Biochemist: The target is the medium subunit of a dehydratase from Sporomusaceae. Where does our 84-residue minibinder sit on it?

Target sequence: MQAGQTVTKPSITLCVHIHEGCEQKLREIQAGIEEEGVPCTVLPETEPDCIALACKGASLSQLGVGIGISSSGLCIHHHKLPANEPLFVLQGTGNGSEWRRFGYNAARLIKGIPFKNGDPSPAATGEPDLTRVVREIVLKILKETAQTMGR

Starting binder: GVSLEEFKRMFAREARRIRRRLRRELRRVARSQGISYEEFLRTDDYLAGMRIAVAEFVAEEYPDLSPEDRAEASRFLERALFPQ

Backbone model:
Amino acid sequence: MQAGQTVTKPSITLCVHIHEGCEQKLREIQAGIEEEGVPCTVLPETEPDCIALACKGASLSQLGVGIGISSSGLCIHHHKLPANEPLFVLQGTGNGSEWRRFGYNAARLIKGIPFKNGDPSPAATGEPDLTRVVREIVLKILKETAQTMGR
Amino acid sequence: GVSLEEFKRMFAREARRIRRRLRRELRRVARSQGISYEEFLRTDDYLAGMRIAVAEFVAEEYPDLSPEDRAEASRFLERALFPQ
Repeated sequence: MQAGQTVTKPSITLCVHIHEGCEQKLREIQAGIEEEGVPCTVLPETEPDCIALACKGASLSQLGVGIGISSSGLCIHHHKLPANEPLFVLQGTGNGSEWRRFGYNAARLIKGIPFKNGDPSPAATGEPDLTRVVREIVLKILKETAQTMGR
Repeated sequence: GVSLEEFKRMFAREARRIRRRLRRELRRVARSQGISYEEFLRTDDYLAGMRIAVAEFVAEEYPDLSPEDRAEASRFLERALFPQ
């Protein structure tokens, strides 16, 4: 059952350009994702730009979320966004708590629960998925407007 | 299809109406969360939701635009319709 599952199972794709310290960075990012119970797949890459890496990861991910990891920084991307406009970027090296946060927030984006701002403990039990609520409001208004314009 | 230039003109014409509707609904969301509208607009949740929705809308409703033009259309809507 599992032989092809990691390739075909929906997962966050982590695209990493090997650099000094990347193993510790990757370990913390994966820990954040695992904390949220979302599967991830790690792919080594030759691309040095973390935004380009994240974009590739998002396009490869069936969940539509990618993380780019390089010496230039750390990036979360979404497959619906334009390539050069990622969701979140951490410029430079960062630290372990920031790496962990990028992991769990990428997972929380997929799960449709609020982003956390540092502390990994649940911020509020039962909070609505504000990202999804905002997304639905914006889409509805834009689509309704487009329909009346006779596009 | 609609050209990028025509897209911009159409949405510029509707911008005030769209902004008014968005403000009304988004203020309701902020109020339900017990935070000010200005604070809500600075949250990662709002920004991620808004940006994903705009990109999704452009891709779904204007698929004949090139990827480059869809990216510019998205940037245009973000600037024209959402608070800076």

Structural biologist: It lies along the target's largely hydrophobic helix face from Leu130 to Met149, and reaches neighbouring strands and loops around His78 to Phe88. All structures and changes in binding here are predictions, not measurements.

Biochemist: What happens in the first trial, A53S+F82P?

Structural biologist: Predicted affinity holds steady, so neither replacement is kept. Ser53 touches the target's Arg135, Val138 and Leu139, as alanine does. Loop residue 82 loses target Val138, but binder Met50 picks it up, perhaps compensating.

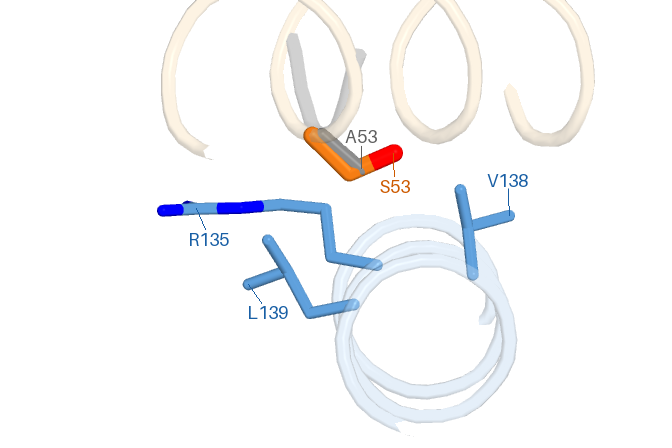
A53S is shown with the old side chain gray, the new one orange, and target Arg135, Val138 and Leu139 blue. The close-ups each come from a single predicted structure, whose polar contacts are dashed; the text counts only contacts that most of the models share.

Biochemist: And L22W+A53D?

Structural biologist: Predicted affinity falls. Trp22 retains leucine's contacts with target Val138 and Ile141, but Asp53 loses alanine's packing, and binder Glu56 loses its salt bridge to target Lys80. Burying a charge may be costly, though either replacement could be responsible.

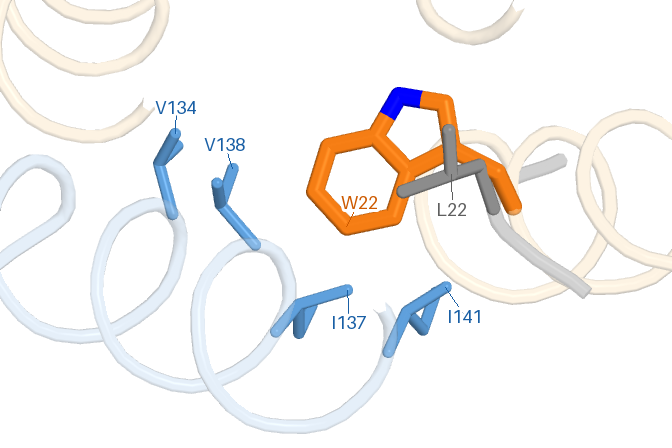
L22W is shown with target Val138 and Ile141.

Biochemist: What about D45I+Y46V, in the third helix?

Structural biologist: Predicted affinity hardly moves. Ile45 adds target Thr131 to the existing Leu130 contact, while Val46 only grazes target Val134, where tyrosine rests. These effects may cancel.

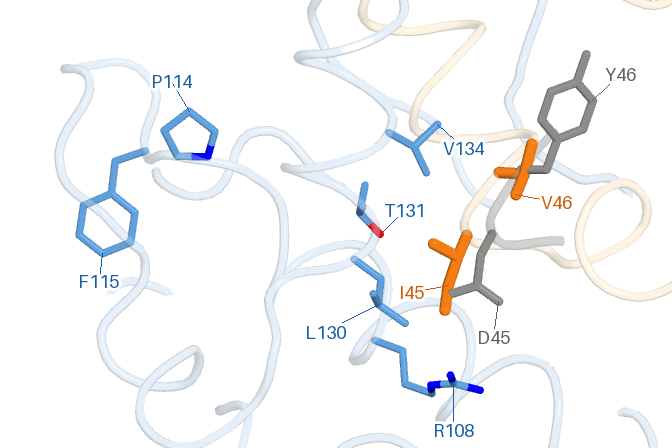
D45I+Y46V appears beside target Leu130, Thr131 and Val134.

Biochemist: How does L22V fare, in the first helix?

Structural biologist: It leaves predicted affinity about level. The shorter valine keeps target Ile141 but loses Val138, which binder Met50 now covers.

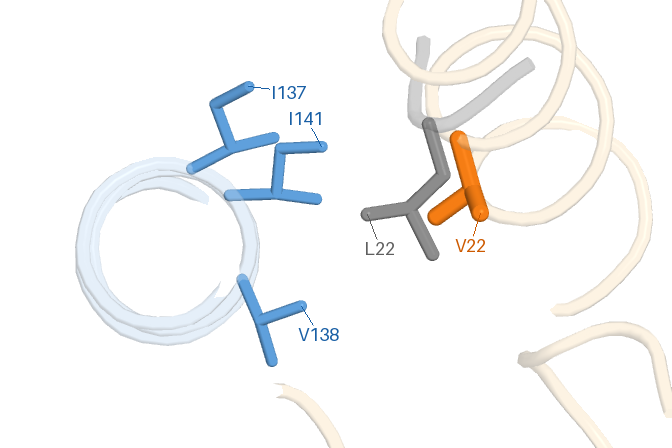
L22V is drawn with target Val138 and Ile141.

Biochemist: And R75I, in the fourth helix?

Structural biologist: Predicted affinity is similar, although the binder shifts position. Arginine's salt bridge to target Glu85 gives way to isoleucine packing against His78 and Leu81. The starting binder remains the best design so far.

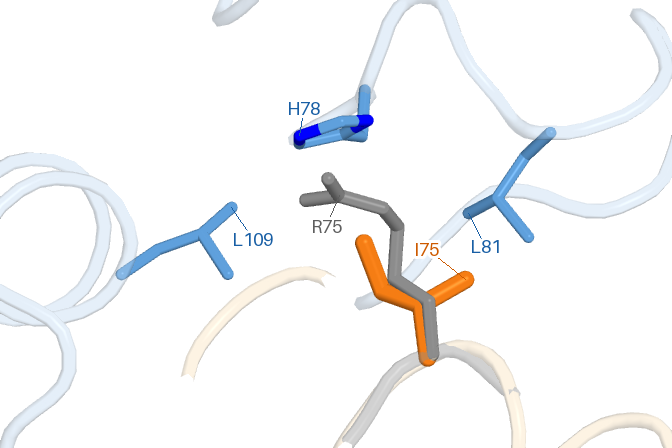
R75I appears near target His78 and Leu81, with the old binder overlaid on the new pose.

Biochemist: What does F11Y+E60N do?

Structural biologist: Predicted affinity rises, and both replacements carry forward. Tyr11 lies against target Met149, as phenylalanine does, while Asn60 gives up a salt bridge to target Lys143. Binder Glu78 also no longer sits near the like-charged target Glu85, but the contacts don't clearly explain the gain.

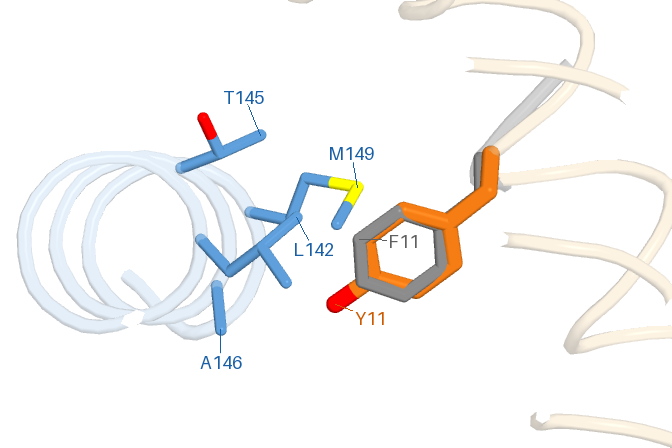
F11Y is shown with target Thr145 and Met149.

Biochemist: On that design, what about D45E?

Structural biologist: There is no real change in predicted affinity. Aspartate touches target Leu130 and makes a backbone hydrogen bond to Thr131. Glutamate touches both and hydrogen-bonds to the target's Phe115 backbone instead, apparently an even trade.

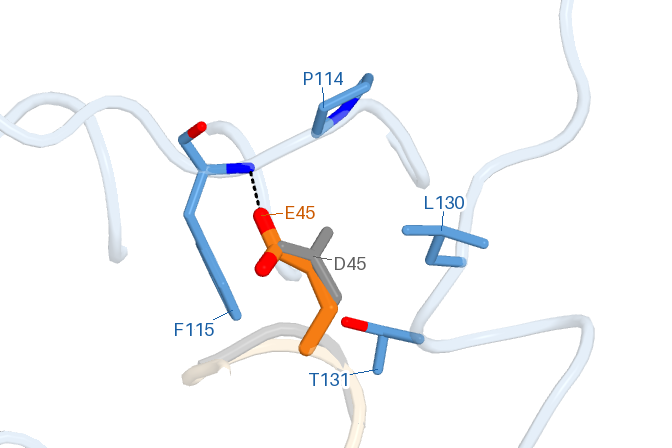
D45E appears with target Phe115, Leu130 and Thr131.

Biochemist: And R17A+F82H?

Structural biologist: Predicted affinity stays level. Position 17 has no lasting target contact either way. His82 loses phenylalanine's contact with target Val138, and binder Met50 again fills in.

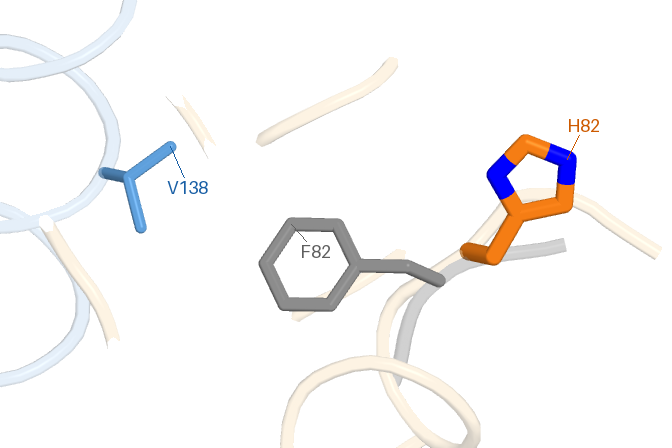
F82H is drawn beside target Val138.

Biochemist: What comes of D45V?

Structural biologist: Much the same predicted affinity. Valine rests against target Leu130 and Thr131 without the backbone hydrogen bond, suggesting that bond is dispensable here.

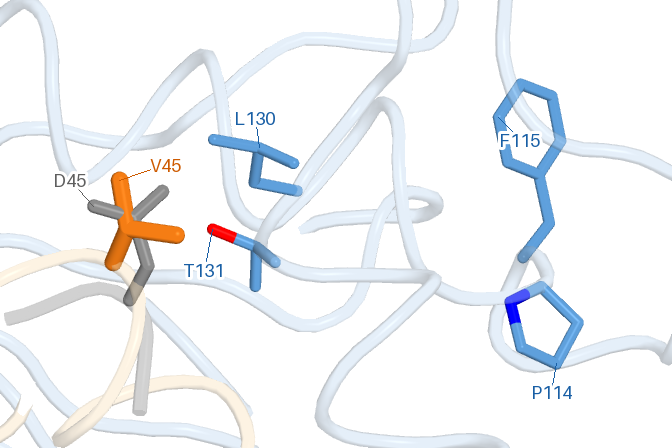
D45V is shown with target Leu130 and Thr131.

Biochemist: And L22N?

Structural biologist: Predicted affinity falls. Asparagine loses target Val138 and only brushes Ile141. Since valine is tolerated, the likely problem is a polar amide facing this hydrophobic patch.

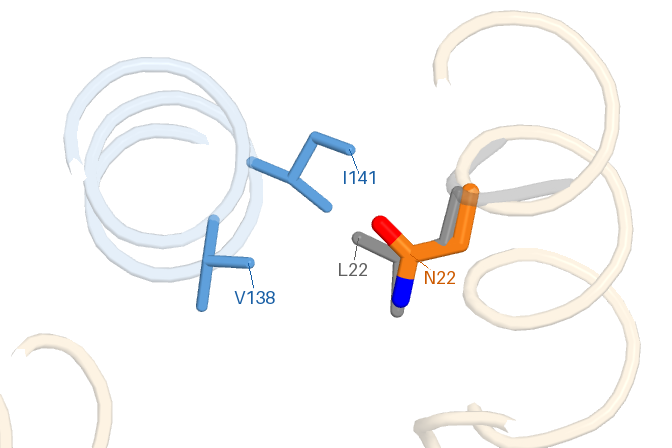
L22N appears with target Val138 and Ile141.

Biochemist: How about D45Q?

Structural biologist: This trial leaves predicted affinity essentially unchanged. Like valine, glutamine meets target Leu130 and Thr131 without the backbone hydrogen bond, so this design seems not to need the charge.

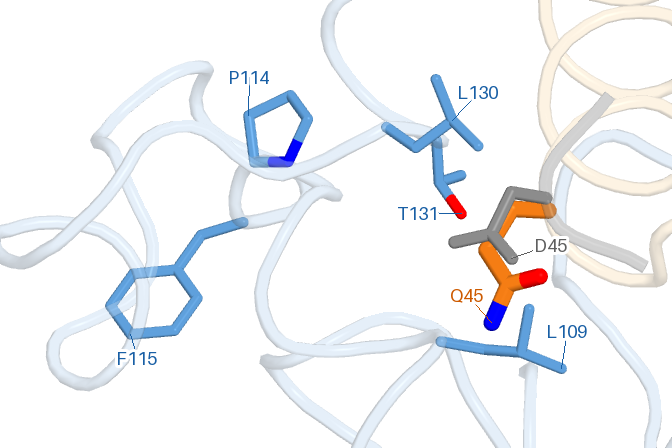
D45Q is drawn with target Leu130 and Thr131.

Biochemist: And L4P+D45E?

Structural biologist: Predicted affinity holds. First-helix position 4 has no stable target contact before or after, and Glu45 again reaches the target's Phe115 backbone. Neither is kept.

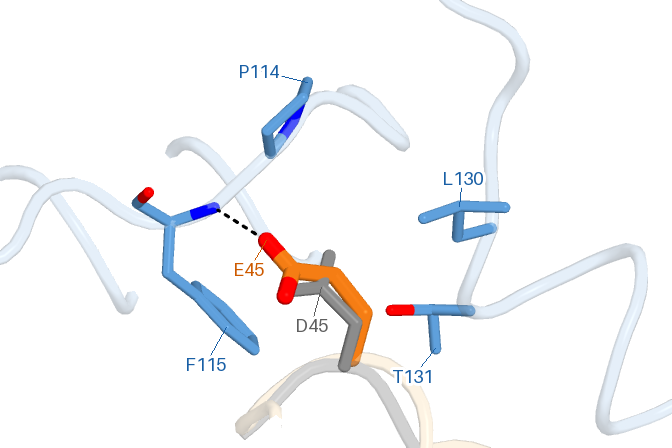
D45E is shown near target Phe115 and Leu130.

Biochemist: What does F57D do, in the third helix?

Structural biologist: Here predicted affinity falls. The phenyl ring spans target Leu142, Lys143 and Ala146, whereas aspartate reaches only Leu142 and forms no salt bridge with the lysine. Lost hydrophobic coverage is the probable cause.

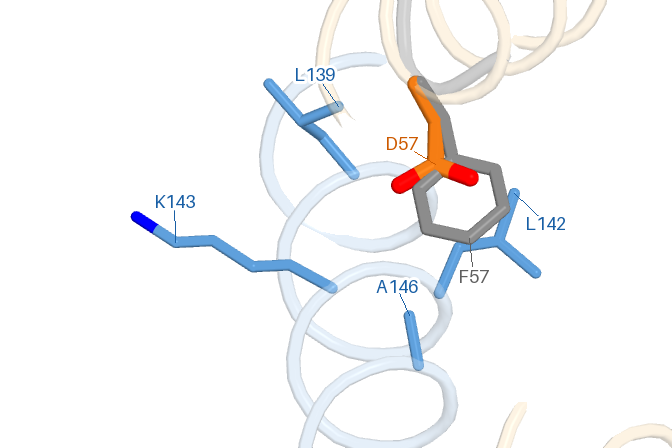
F57D appears with target Leu142, Lys143 and Ala146.

Biochemist: And G49W, in the same helix?

Structural biologist: Predicted affinity rises, making this the best design so far. Glycine scarcely reaches target Thr131, Val134 and Arg135. Tryptophan packs against them and Leu109, probably filling vacant space. Nearby, binder Asp45 trades its hydrogen bond to target Thr131 for contact with Pro114.

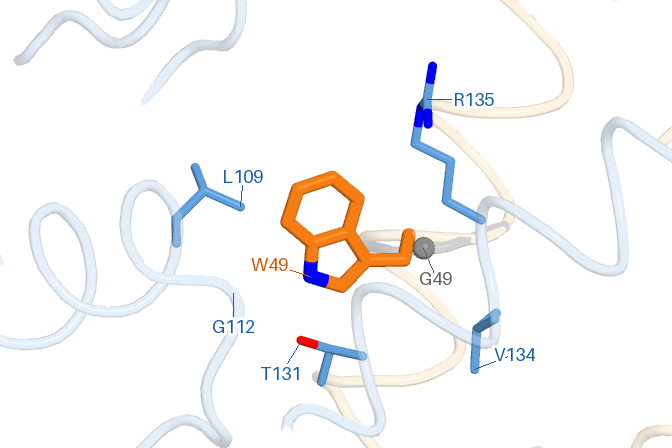
G49W is shown among target Leu109, Thr131, Val134 and Arg135.

Biochemist: What about N60E, reversing an earlier replacement?

Structural biologist: Predicted affinity rises, and Glu60 stays. It restores the salt bridge to target Lys143 that asparagine lacks. This hints that Tyr11 accounts for the earlier paired gain, though Trp49 now changes the context.

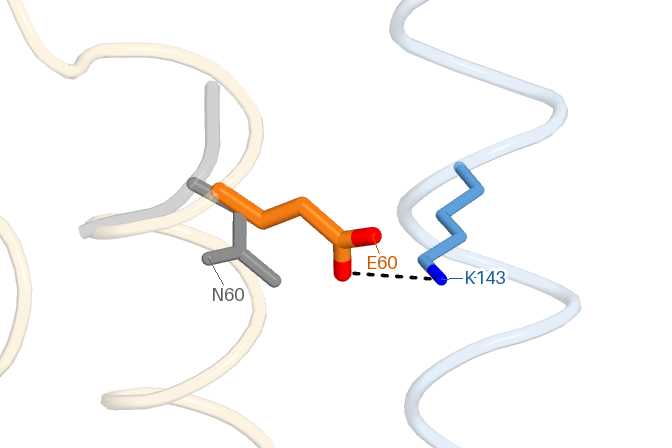
N60E is drawn beside target Lys143.

Biochemist: And E14K+Q33R, both in the first helix?

Structural biologist: Little happens to predicted affinity. Position 14 touches target Thr145 and Met149 with either charge. Arg33 keeps target Leu130 and adds a salt bridge to Glu127, perhaps too exposed to water to help.

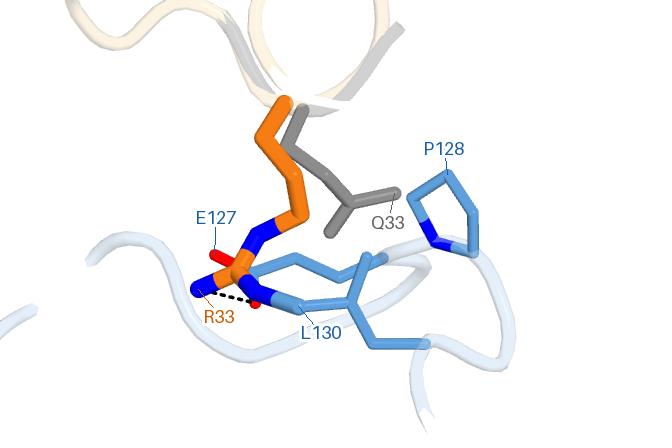
Q33R appears with target Glu127 and Leu130.

Biochemist: How does D45V+Y62F fare?

Structural biologist: Predicted affinity falls sharply. Asp45 now touches target Pro114 and hydrogen-bonds to the Phe115 backbone, and valine exchanges these for Leu130 and Thr131. Binder loop residue 62 goes from grazing target Ala146 and Met149 to resting on Ala146. The lost hydrogen bond may matter, but this trial cannot separate the replacements.

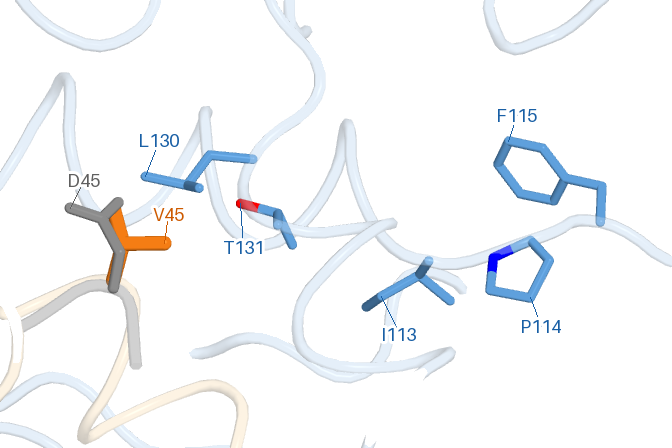
D45V is shown with target Pro114, Phe115, Leu130 and Thr131.

Biochemist: And D45E alone, on this design?

Structural biologist: This time predicted affinity falls. Glutamate keeps the target Pro114 contact and Phe115 hydrogen bond, and adds packing against Phe115 and Leu130, so contacts don't explain it. Possibly the shorter aspartate fits better once Trp49 is present.

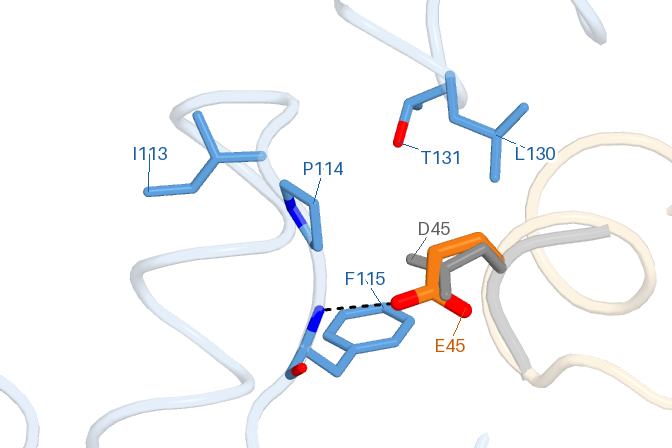
D45E appears with target Pro114, Phe115 and Leu130.

Biochemist: What about L81Y, in the binder's fourth helix?

Structural biologist: Predicted affinity is about the same. Tyrosine settles against target Leu142, which leucine only skims, but binder Leu26 loses target Ile137, possibly offsetting that.

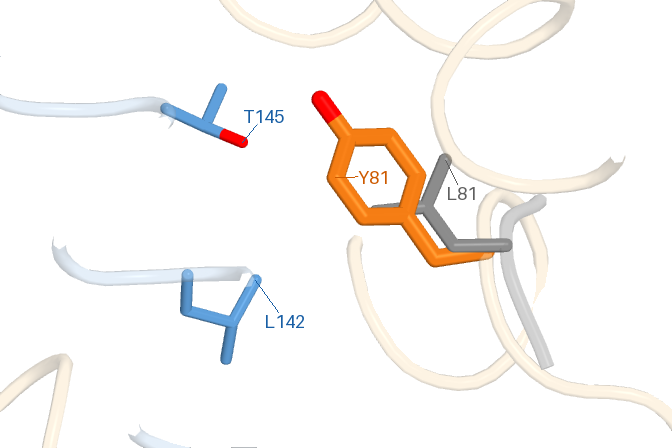
L81Y is drawn with target Leu142 and Thr145.

Biochemist: Which design is best overall?

Structural biologist: The one carrying F11Y+G49W, with Glu60 restored. Its predicted affinity is far above the starting binder's, and its interface is modelled with confidence.

Final binder: GVSLEEFKRMYAREARRIRRRLRRELRRVARSQGISYEEFLRTDDYLAWMRIAVAEFVAEEYPDLSPEDRAEASRFLERALFPQ

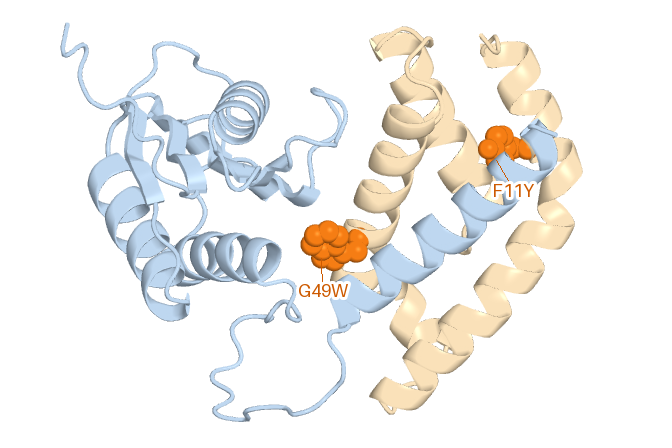
The whole complex shows the target pale blue, the binder pale orange, and the F11Y+G49W side chains as orange spheres.

Biochemist: So what does this target want from a binder?

Structural biologist: The predictions favor hydrophobic coverage of its helix. That means tryptophan at binder position 49 against target Leu109 and Val134, a nonpolar residue at 22 against Ile141, and phenylalanine at 57 against Leu142 and Ala146. Tyrosine at 11, beside target Met149, probably helps too.

Around that core, they favor binder Glu60 paired with target Lys143 and, once Trp49 is present, binder Asp45 at the target's Phe115 backbone. They disfavor asparagine at 22, aspartate at 57 and the pair L22W+A53D, while extra contacts from binder positions 33 and 81 bring no clear benefit. Tolerance also depends on context: D45E is neutral in the earlier design but lowers predicted affinity in the later one.